A nanobody against the UPF0250 protein KA049_00085

The binder covers a patch of strands and an adjoining serine-rich loop on KA049_00085, a UPF0250 protein from Betaproteobacteria. All structures and binding effects here are computed; none come from measurements.

Target sequence: MTTPNNPPSALEELMEFPCDFNLKVMGYNQPELVSEVCAIIAANCSDFDPEGNVTTRASSSAKYVALTVMMRAESKAQLDVIYQALHNHPLVKITL

Starting nanobody: EVQLVESGGGLVQAGGSLRLSCVASGIPILTAALAWYRQPPGNERDWVATIILGEIDYADSVKGRFTVSRDNAKNTLYLQMNSLEPEDTATYYCWDDIREIWGQGTLVTVSS

In silico complex, binder last:
């Protein structure tokens, strides 16, 4: 079939990089959570400042901690690595 | 648009049962961090229960009487309230813990 046009039934969203990105993470309320999440981000972001770019809050039950990480996203590949590492982390429950 | 809408409140006699619903729009219920709160008349909001990825926690005051469940097909969170007492009288709110979004609330009145 040589018809060129695939109808856009599922439009692929184009992200323009670099961009500012707010990464939301929720995980178990244990001492290591924040530092280990920050280590994953720092390994993949050259200009990340954990003191200035991370806010934390206890969840409703206090068993969890919610983090908002403000980061500069440089590429889709960078974000994919970060999300995969967070997903694999035993203390991390939800990423957005 | 992300939204939580509660329903199912009403007047019920002590010892009775009631099921509240919280319909989520723009939030996939199975991956959400959701909670129930209640605000008794003239008081602050109190935590009731939390469900995060199937892990459920209850306030001591409702353990054994209240049950949280979800229906993925309807994208709905439920609160089944049994053995209701007059002190359970409150406006009940649905809360998204990670997005920090409240529903509008549904009033439950338990008469003695």
């Amino acid at each position: 079939m040589t018809t060129p046009n695939n109808p856009p039934s599922a439009l692929e969203e184009l992200m323009e990089f670099p961009c500012d990105f707010n990464l939301k993470v929720m995980g178990y309320n244990q001492p290591e959570l924040v530092s280990e999440v920050c280590a994953i981000i720092a390994a993949n972001c050259s200009d990340f400042d954990p003191e200035g770019n991370v806010t934390t809050r206890a969840s409703s039950s206090a068993k969890y901690v919610a983090l908002t990480v403000m980061m500069r996203a440089e590429s889709k590949a960078q974000l994919d690595v970060i999300y995969q590492a967070l997903h694999n982390h035993p203390l991390v429950k939800i990423t957005l | 648009e992300v939204q939580l809408v509660e329903s199912g409140g009403g007047l019920v006699q002590a010892g009775g049962s009631l099921r509240l619903s919280c319909v989520a729009s723009g939030i996939p219920i199975l991956t959400a961090a959701l909670a129930w709160y209640r605000q008794p008349p003239g008081n602050e909001r109190d935590w009731v229960a939390t469900i995060i990825l199937g892990e459920i926690d209850y306030a001591d005051s409702v353990k054994g009487r209240f049950t949280v469940s979800r229906d993925n097909a309807k994208n709905t969170l439920y609160l089944q309230m049994n053995s209701l007492e007059p002190e359970d009288t409150a406006t009940y709110y649905c809360w998204d813990d990670i997005r920090e979004i409240w529903g509008q609330g549904t009033l439950v009145t338990v008469s003695s």

Numbering runs sequentially along each chain, not by an antibody scheme. The target's strands present hydrophobic Met26, Ile94 and Leu96, aromatic Tyr28 and Tyr64, and basic Lys24, Arg57 and Lys93. Its loop carries Ser59, Ser60, Ser61 and Lys63. Every mutant is made from the best design so far, initially the starting nanobody.

With p.Leu53Tyr/p.Ile98Phe in place, the binder is predicted to fall far short of the starting design. Originally, Leu53 in CDR2 rests on target Lys93 and Ile94, and Ile98 in CDR3 on target Lys24, Met26, Ile94 and Leu96. The mutant cannot be placed reliably; either ring may be too bulky.

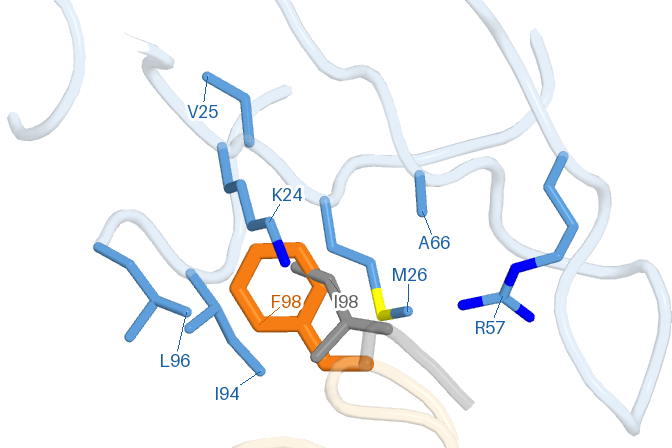
Substitution p.Ile98Phe near target Lys24, Met26, Ile94 and Leu96, with the old side chain gray, the new orange and the target blue. Dashes in these pictures mark polar contacts in a single prediction; the discussion ignores those that don't recur across predictions.

Given p.Ala33Arg/p.Asp57Glu/p.Glu100Met, affinity will probably drop sharply. Ala33 in CDR1 normally touches target Met26, while Asp57 and Glu100 pair with target Lys63 and Arg57, respectively. No dependable pose emerges, perhaps because the changes add positive charge against a basic surface.

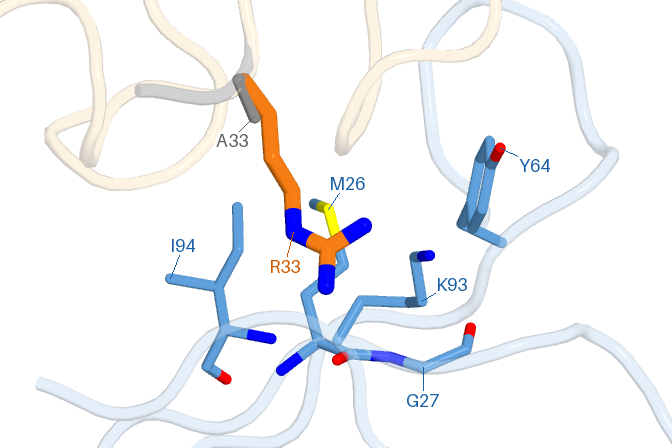
Substitution p.Ala33Arg, overlaid on the earlier pose, near target Met26 and Tyr64.

The p.Ala32Ser/p.Thr50Glu/p.Ile98Met mutant looks like a better binder in the model, and is carried forward. Thr50 in CDR2 hydrogen-bonds only to target Ser60; Glu50 bonds to Ser59, Ser61 and the backbone of Ser60 and Ser61, as suits a carboxylate among donors. Met98 keeps isoleucine's packing, adding target Val25 and a backbone hydrogen bond to Lys24. Position 32 still only grazes target Ile94.

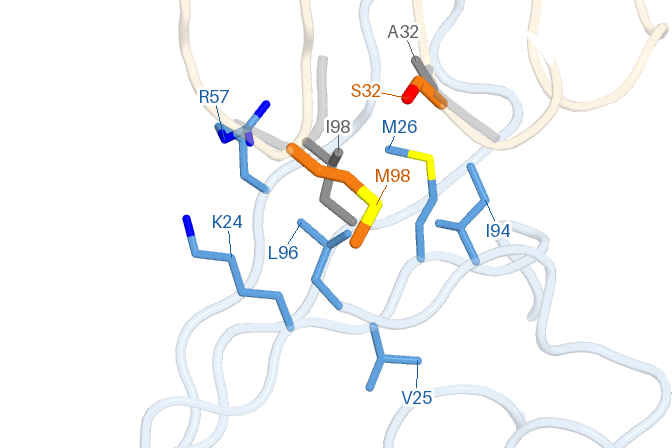
Substitutions p.Ile98Met/p.Ala32Ser near target Lys24, Val25, Met26 and Ile94.

With p.Leu53Met, the binder is expected to match the best design so far, so leucine stays. Both greasy side chains lie against target Lys93 and Ile94.

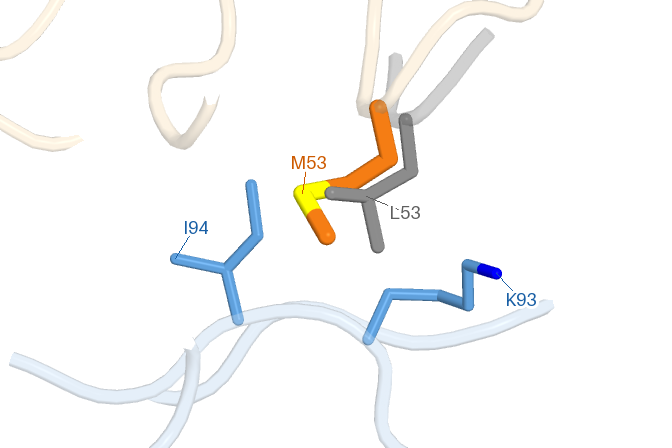
Substitution p.Leu53Met beside target Lys93 and Ile94.

After p.Glu55Tyr, affinity will probably decrease. Glu55 in CDR2 hydrogen-bonds to target Tyr28 and Tyr64 and forms a salt bridge with Lys93. Tyrosine merely brushes Tyr64, so losing those polar partners likely explains the cost.

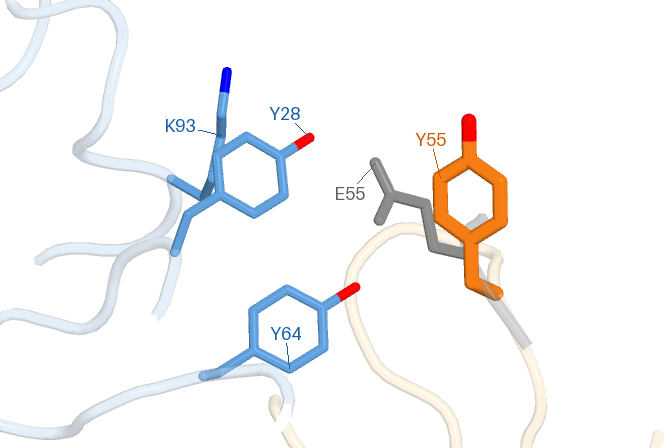
Substitution p.Glu55Tyr with target Tyr28, Tyr64 and Lys93.

The p.Thr31Gln/p.Ala35Tyr/p.Trp95Ser mutant looks neither better nor worse in the prediction, and is set aside. Tyr35 gains a hydrogen bond to the backbone of target Ser60, but binder Tyr37 loses its bond to that serine, and Asp97 loses packing on target Met26. These shifts may cancel. Positions 31 and 95 make little contact before or after.

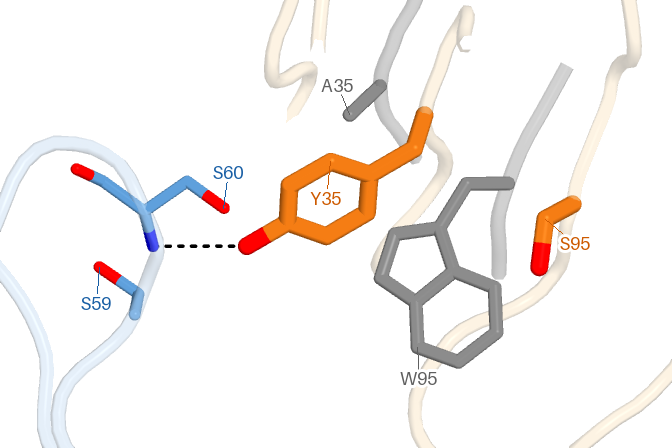
Substitutions p.Ala35Tyr/p.Trp95Ser near target Ser59 and Ser60.

With p.Glu50Thr, the binder is predicted to underperform the best design so far by a wide margin. Glutamate's network across the target's serine loop shrinks to hydrogen bonding with Ser60 alone. This reversion isolates Glu50 as important, without telling us what Ser32 or Met98 contributes.

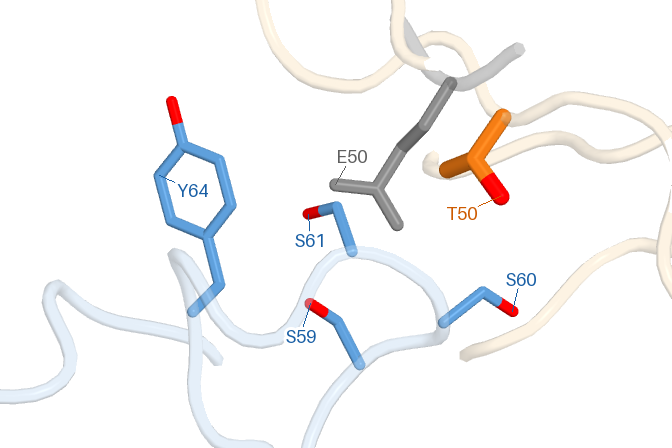
Substitution p.Glu50Thr beside target Ser59, Ser60 and Ser61.

Given p.Ser32Ile/p.Glu50Pro/p.Ile52Phe, affinity will probably fall steeply. The model finds no convincing pose. Proline cannot supply glutamate's hydrogen bonds, which may be explanation enough. We cannot separately judge peripheral position 32, or phenylalanine where Ile52 meets target Met26 and Tyr64.

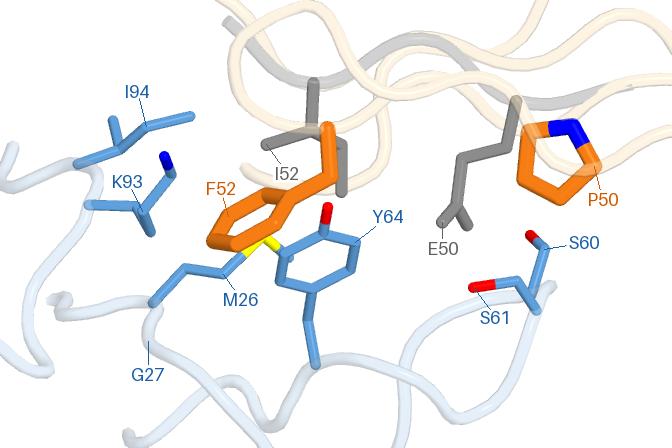
Substitutions p.Ile52Phe/p.Glu50Pro, overlaid on the earlier pose, near target Met26, Ser60, Ser61 and Tyr64.

The p.Leu53Asp mutant is modelled as neither a stronger nor a weaker binder, and is not kept. Aspartate gives up leucine's packing on target Ile94 but forms a salt bridge with Lys93, apparently an even trade.

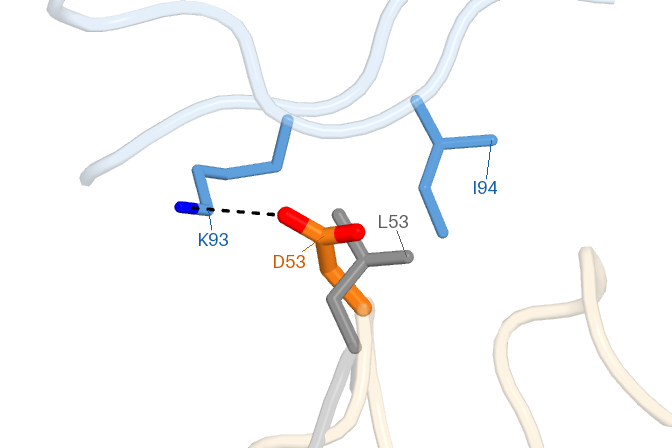
Substitution p.Leu53Asp beside target Lys93 and Ile94.

With p.Ile52Leu/p.Glu100Arg, the binder is predicted to outbind the best design so far, and replaces it. Leu52 in CDR2 extends isoleucine's packing from target Met26 and Tyr64 to Lys93 and Ile94, while binder Glu55 gains a salt bridge with target Lys63. In CDR3, position 100 abandons a salt bridge, by now with target Lys24, and lies against target Arg57 despite their like charges. Broader packing is a plausible benefit, but neither substitution is tested alone.

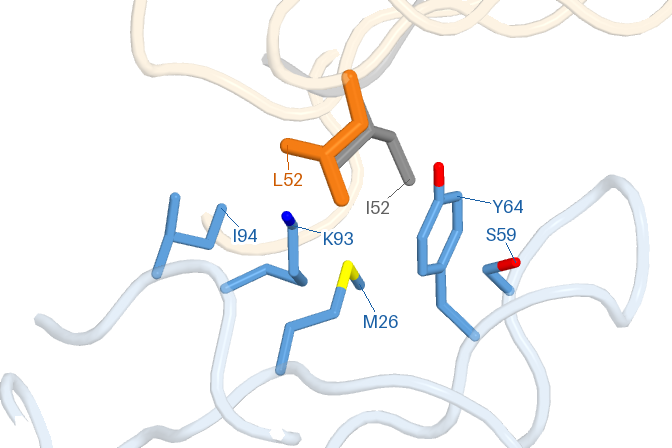
Substitution p.Ile52Leu among target Met26, Tyr64, Lys93 and Ile94.

After p.Asp57Asn/p.Arg99Ser/p.Arg100Tyr, affinity will probably decrease greatly. Neutral Asn57 offers target Lys63 a hydrogen bond instead of a salt bridge, and short Ser99 loses arginine's packing on target Leu96. Tyr100 still rests on target Arg57, so the other positions are likelier, though unproven, causes.

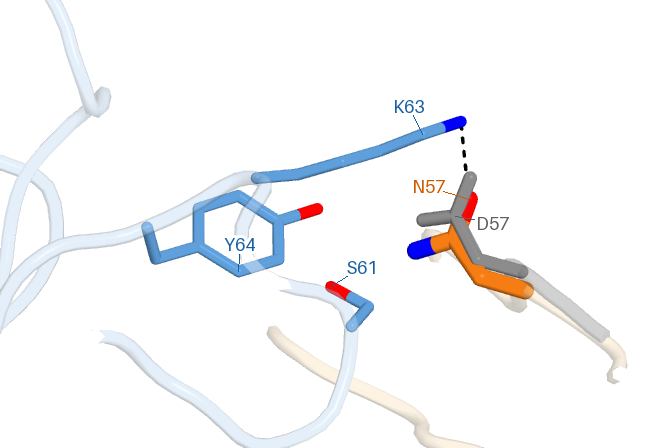
Substitution p.Asp57Asn near target Ser61, Lys63 and Tyr64.

The p.Leu53Glu mutant looks no better or worse in the model, and leucine remains. Glutamate exchanges packing on target Lys93 and Ile94 for a salt bridge to that lysine. The position seems to accept either chemistry.

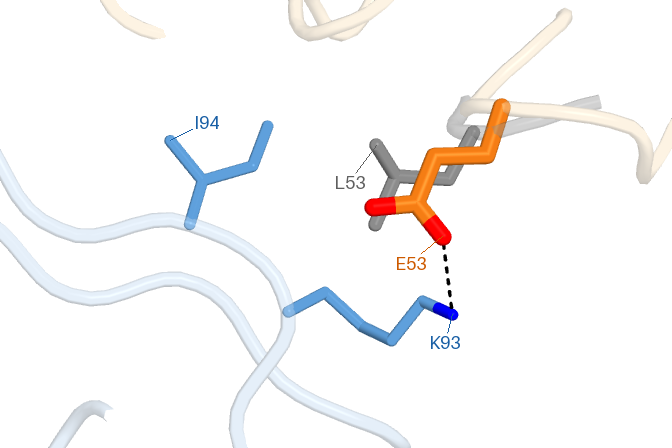
Substitution p.Leu53Glu beside target Lys93 and Ile94.

With p.Thr31Ala/p.Ala33Lys/p.Asp57Tyr, the binder is expected to trail the best design so far badly. Its pose is unresolved. Thr31 has little contact to lose, but lysine may crowd the site on target Met26, and tyrosine cannot preserve the salt bridge to target Lys63.

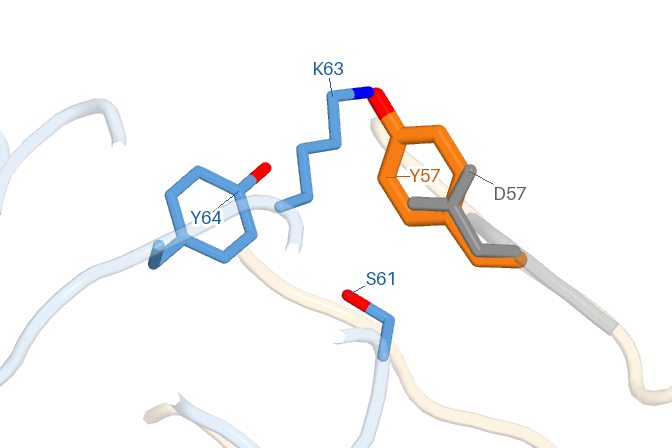
Substitution p.Asp57Tyr, overlaid on the earlier pose, near target Ser61, Lys63 and Tyr64.

Given p.Asp97Glu, affinity will probably increase, and this becomes the best design so far. Asp97 in CDR3 touches target Met26 and forms a salt bridge with Arg57. Glu97 instead packs against target Ser59 and Ser60, hydrogen-bonding to the latter's side chain and backbone. The longer acid seems to suit the loop, even though binder Met98 loses its backbone bond to target Lys24.

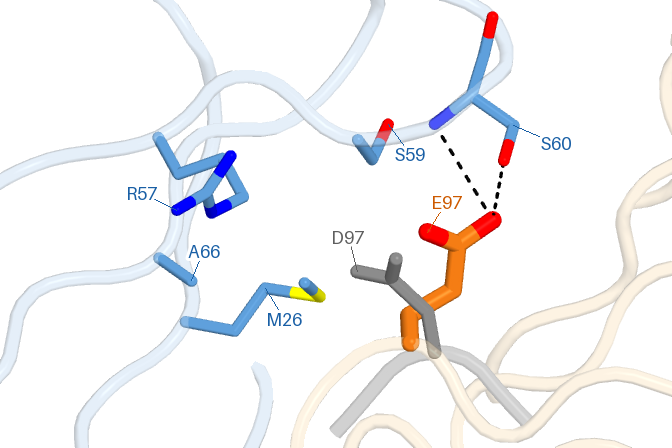
Substitution p.Asp97Glu with target Met26, Arg57, Ser59 and Ser60.

The p.Ala33Tyr mutant looks like a worse binder in the prediction. Tyrosine reaches beyond alanine's partner, target Met26, to Ser59 and Tyr64, but binder Glu50 loses its bonds to Ser59 and the loop backbone. The added bulk seems to disturb contacts worth more than those it creates.

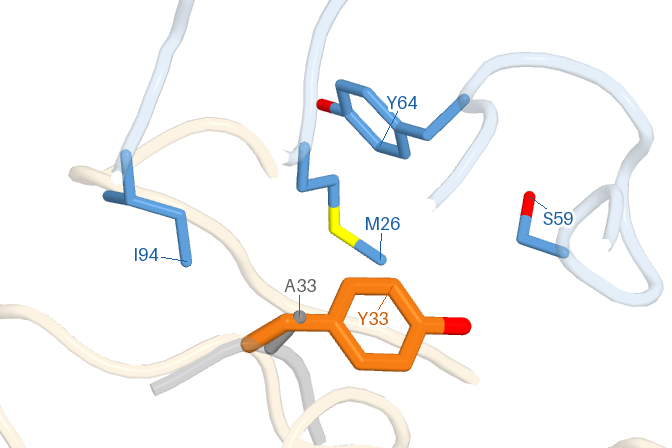
Substitution p.Ala33Tyr with target Met26, Ser59 and Tyr64.

With p.Leu52Gly/p.Glu55Arg/p.Asp57Glu, the binder is predicted to lag far behind the best design so far. No trustworthy pose results. Glycine removes leucine's packing, and arginine puts positive charge where Glu55 pairs with target Lys63 and Lys93. Either could outweigh the conservative change at binder position 57.

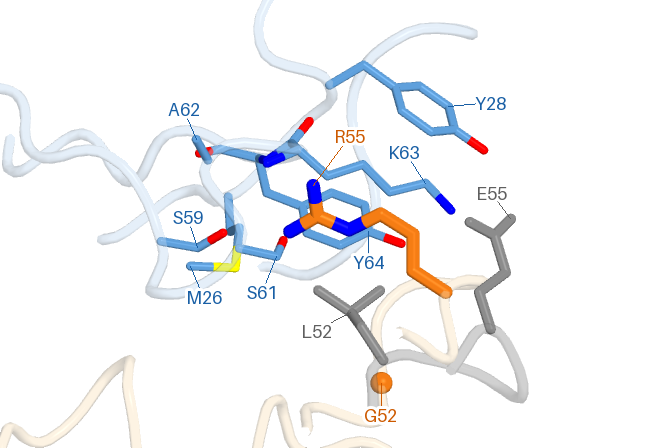
Substitutions p.Glu55Arg/p.Leu52Gly, overlaid on the earlier pose, near target Met26, Tyr28, Lys63 and Tyr64.

When p.Glu50Thr is made in this newer background, affinity will probably drop sharply. Threonine only skims target Ser60 and Ser61, without glutamate's hydrogen bonds. Binder Glu97 apparently cannot compensate.

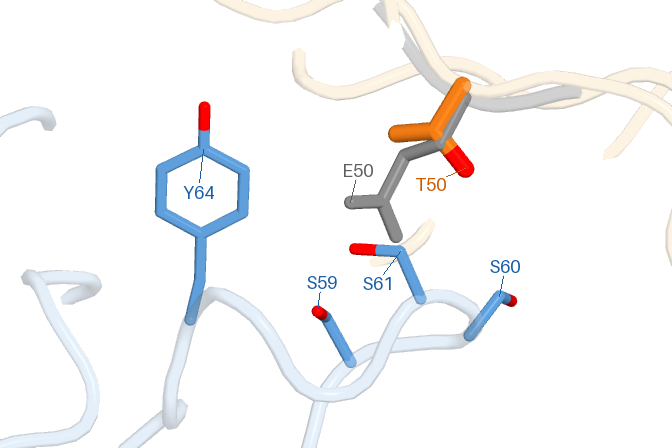
Substitution p.Glu50Thr with target Ser59, Ser60, Ser61 and Tyr64.

The p.Leu30Asn mutant is modelled as an equivalent binder, and is not retained. Neither side chain at this CDR1 position makes lasting contact with the target.

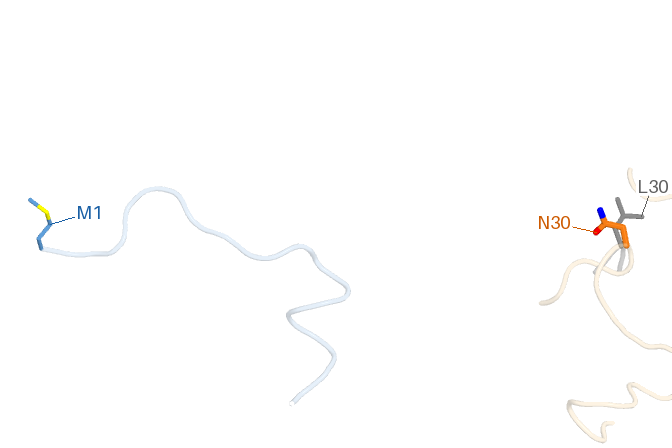
Substitution p.Leu30Asn, with target Met1 drawn.

The overall best design carries p.Ala32Ser/p.Thr50Glu/p.Ile52Leu/p.Asp97Glu/p.Ile98Met/p.Glu100Arg. It has a confidently modelled interface and is predicted to bind far better than the starting nanobody.

Final sequence: EVQLVESGGGLVQAGGSLRLSCVASGIPILTSALAWYRQPPGNERDWVAEILLGEIDYADSVKGRFTVSRDNAKNTLYLQMNSLEPEDTATYYCWDEMRRIWGQGTLVTVSS

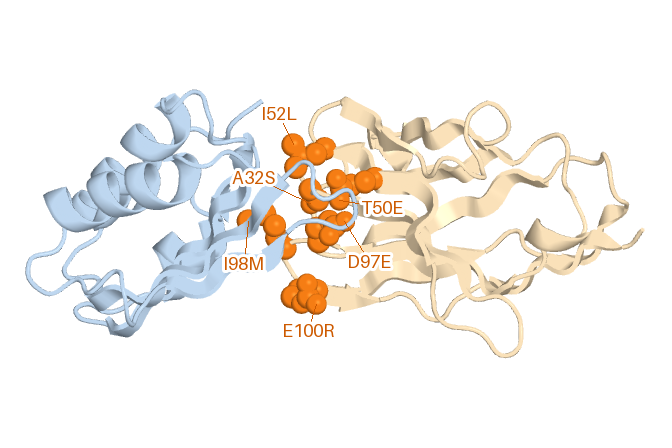
The final complex, target pale blue and binder pale orange, with side chains that differ from the start as orange spheres.

The predictions favor glutamates at binder positions 50 and 97 to hydrogen-bond with the target's serine loop, beside framework Tyr37 and Trp47. They also favor Glu55 facing the target's tyrosines and lysines. Less directly, they support Asp57 near target Lys63, and nonaromatic hydrophobic side chains, Leu52 and Met98, over target Met26 and Ile94. Binder position 53 tolerates leucine, methionine or an acid, and position 30 seems to matter little. The things to avoid are bulk at position 33, shortening Glu50 to threonine, and removing the acid at position 55.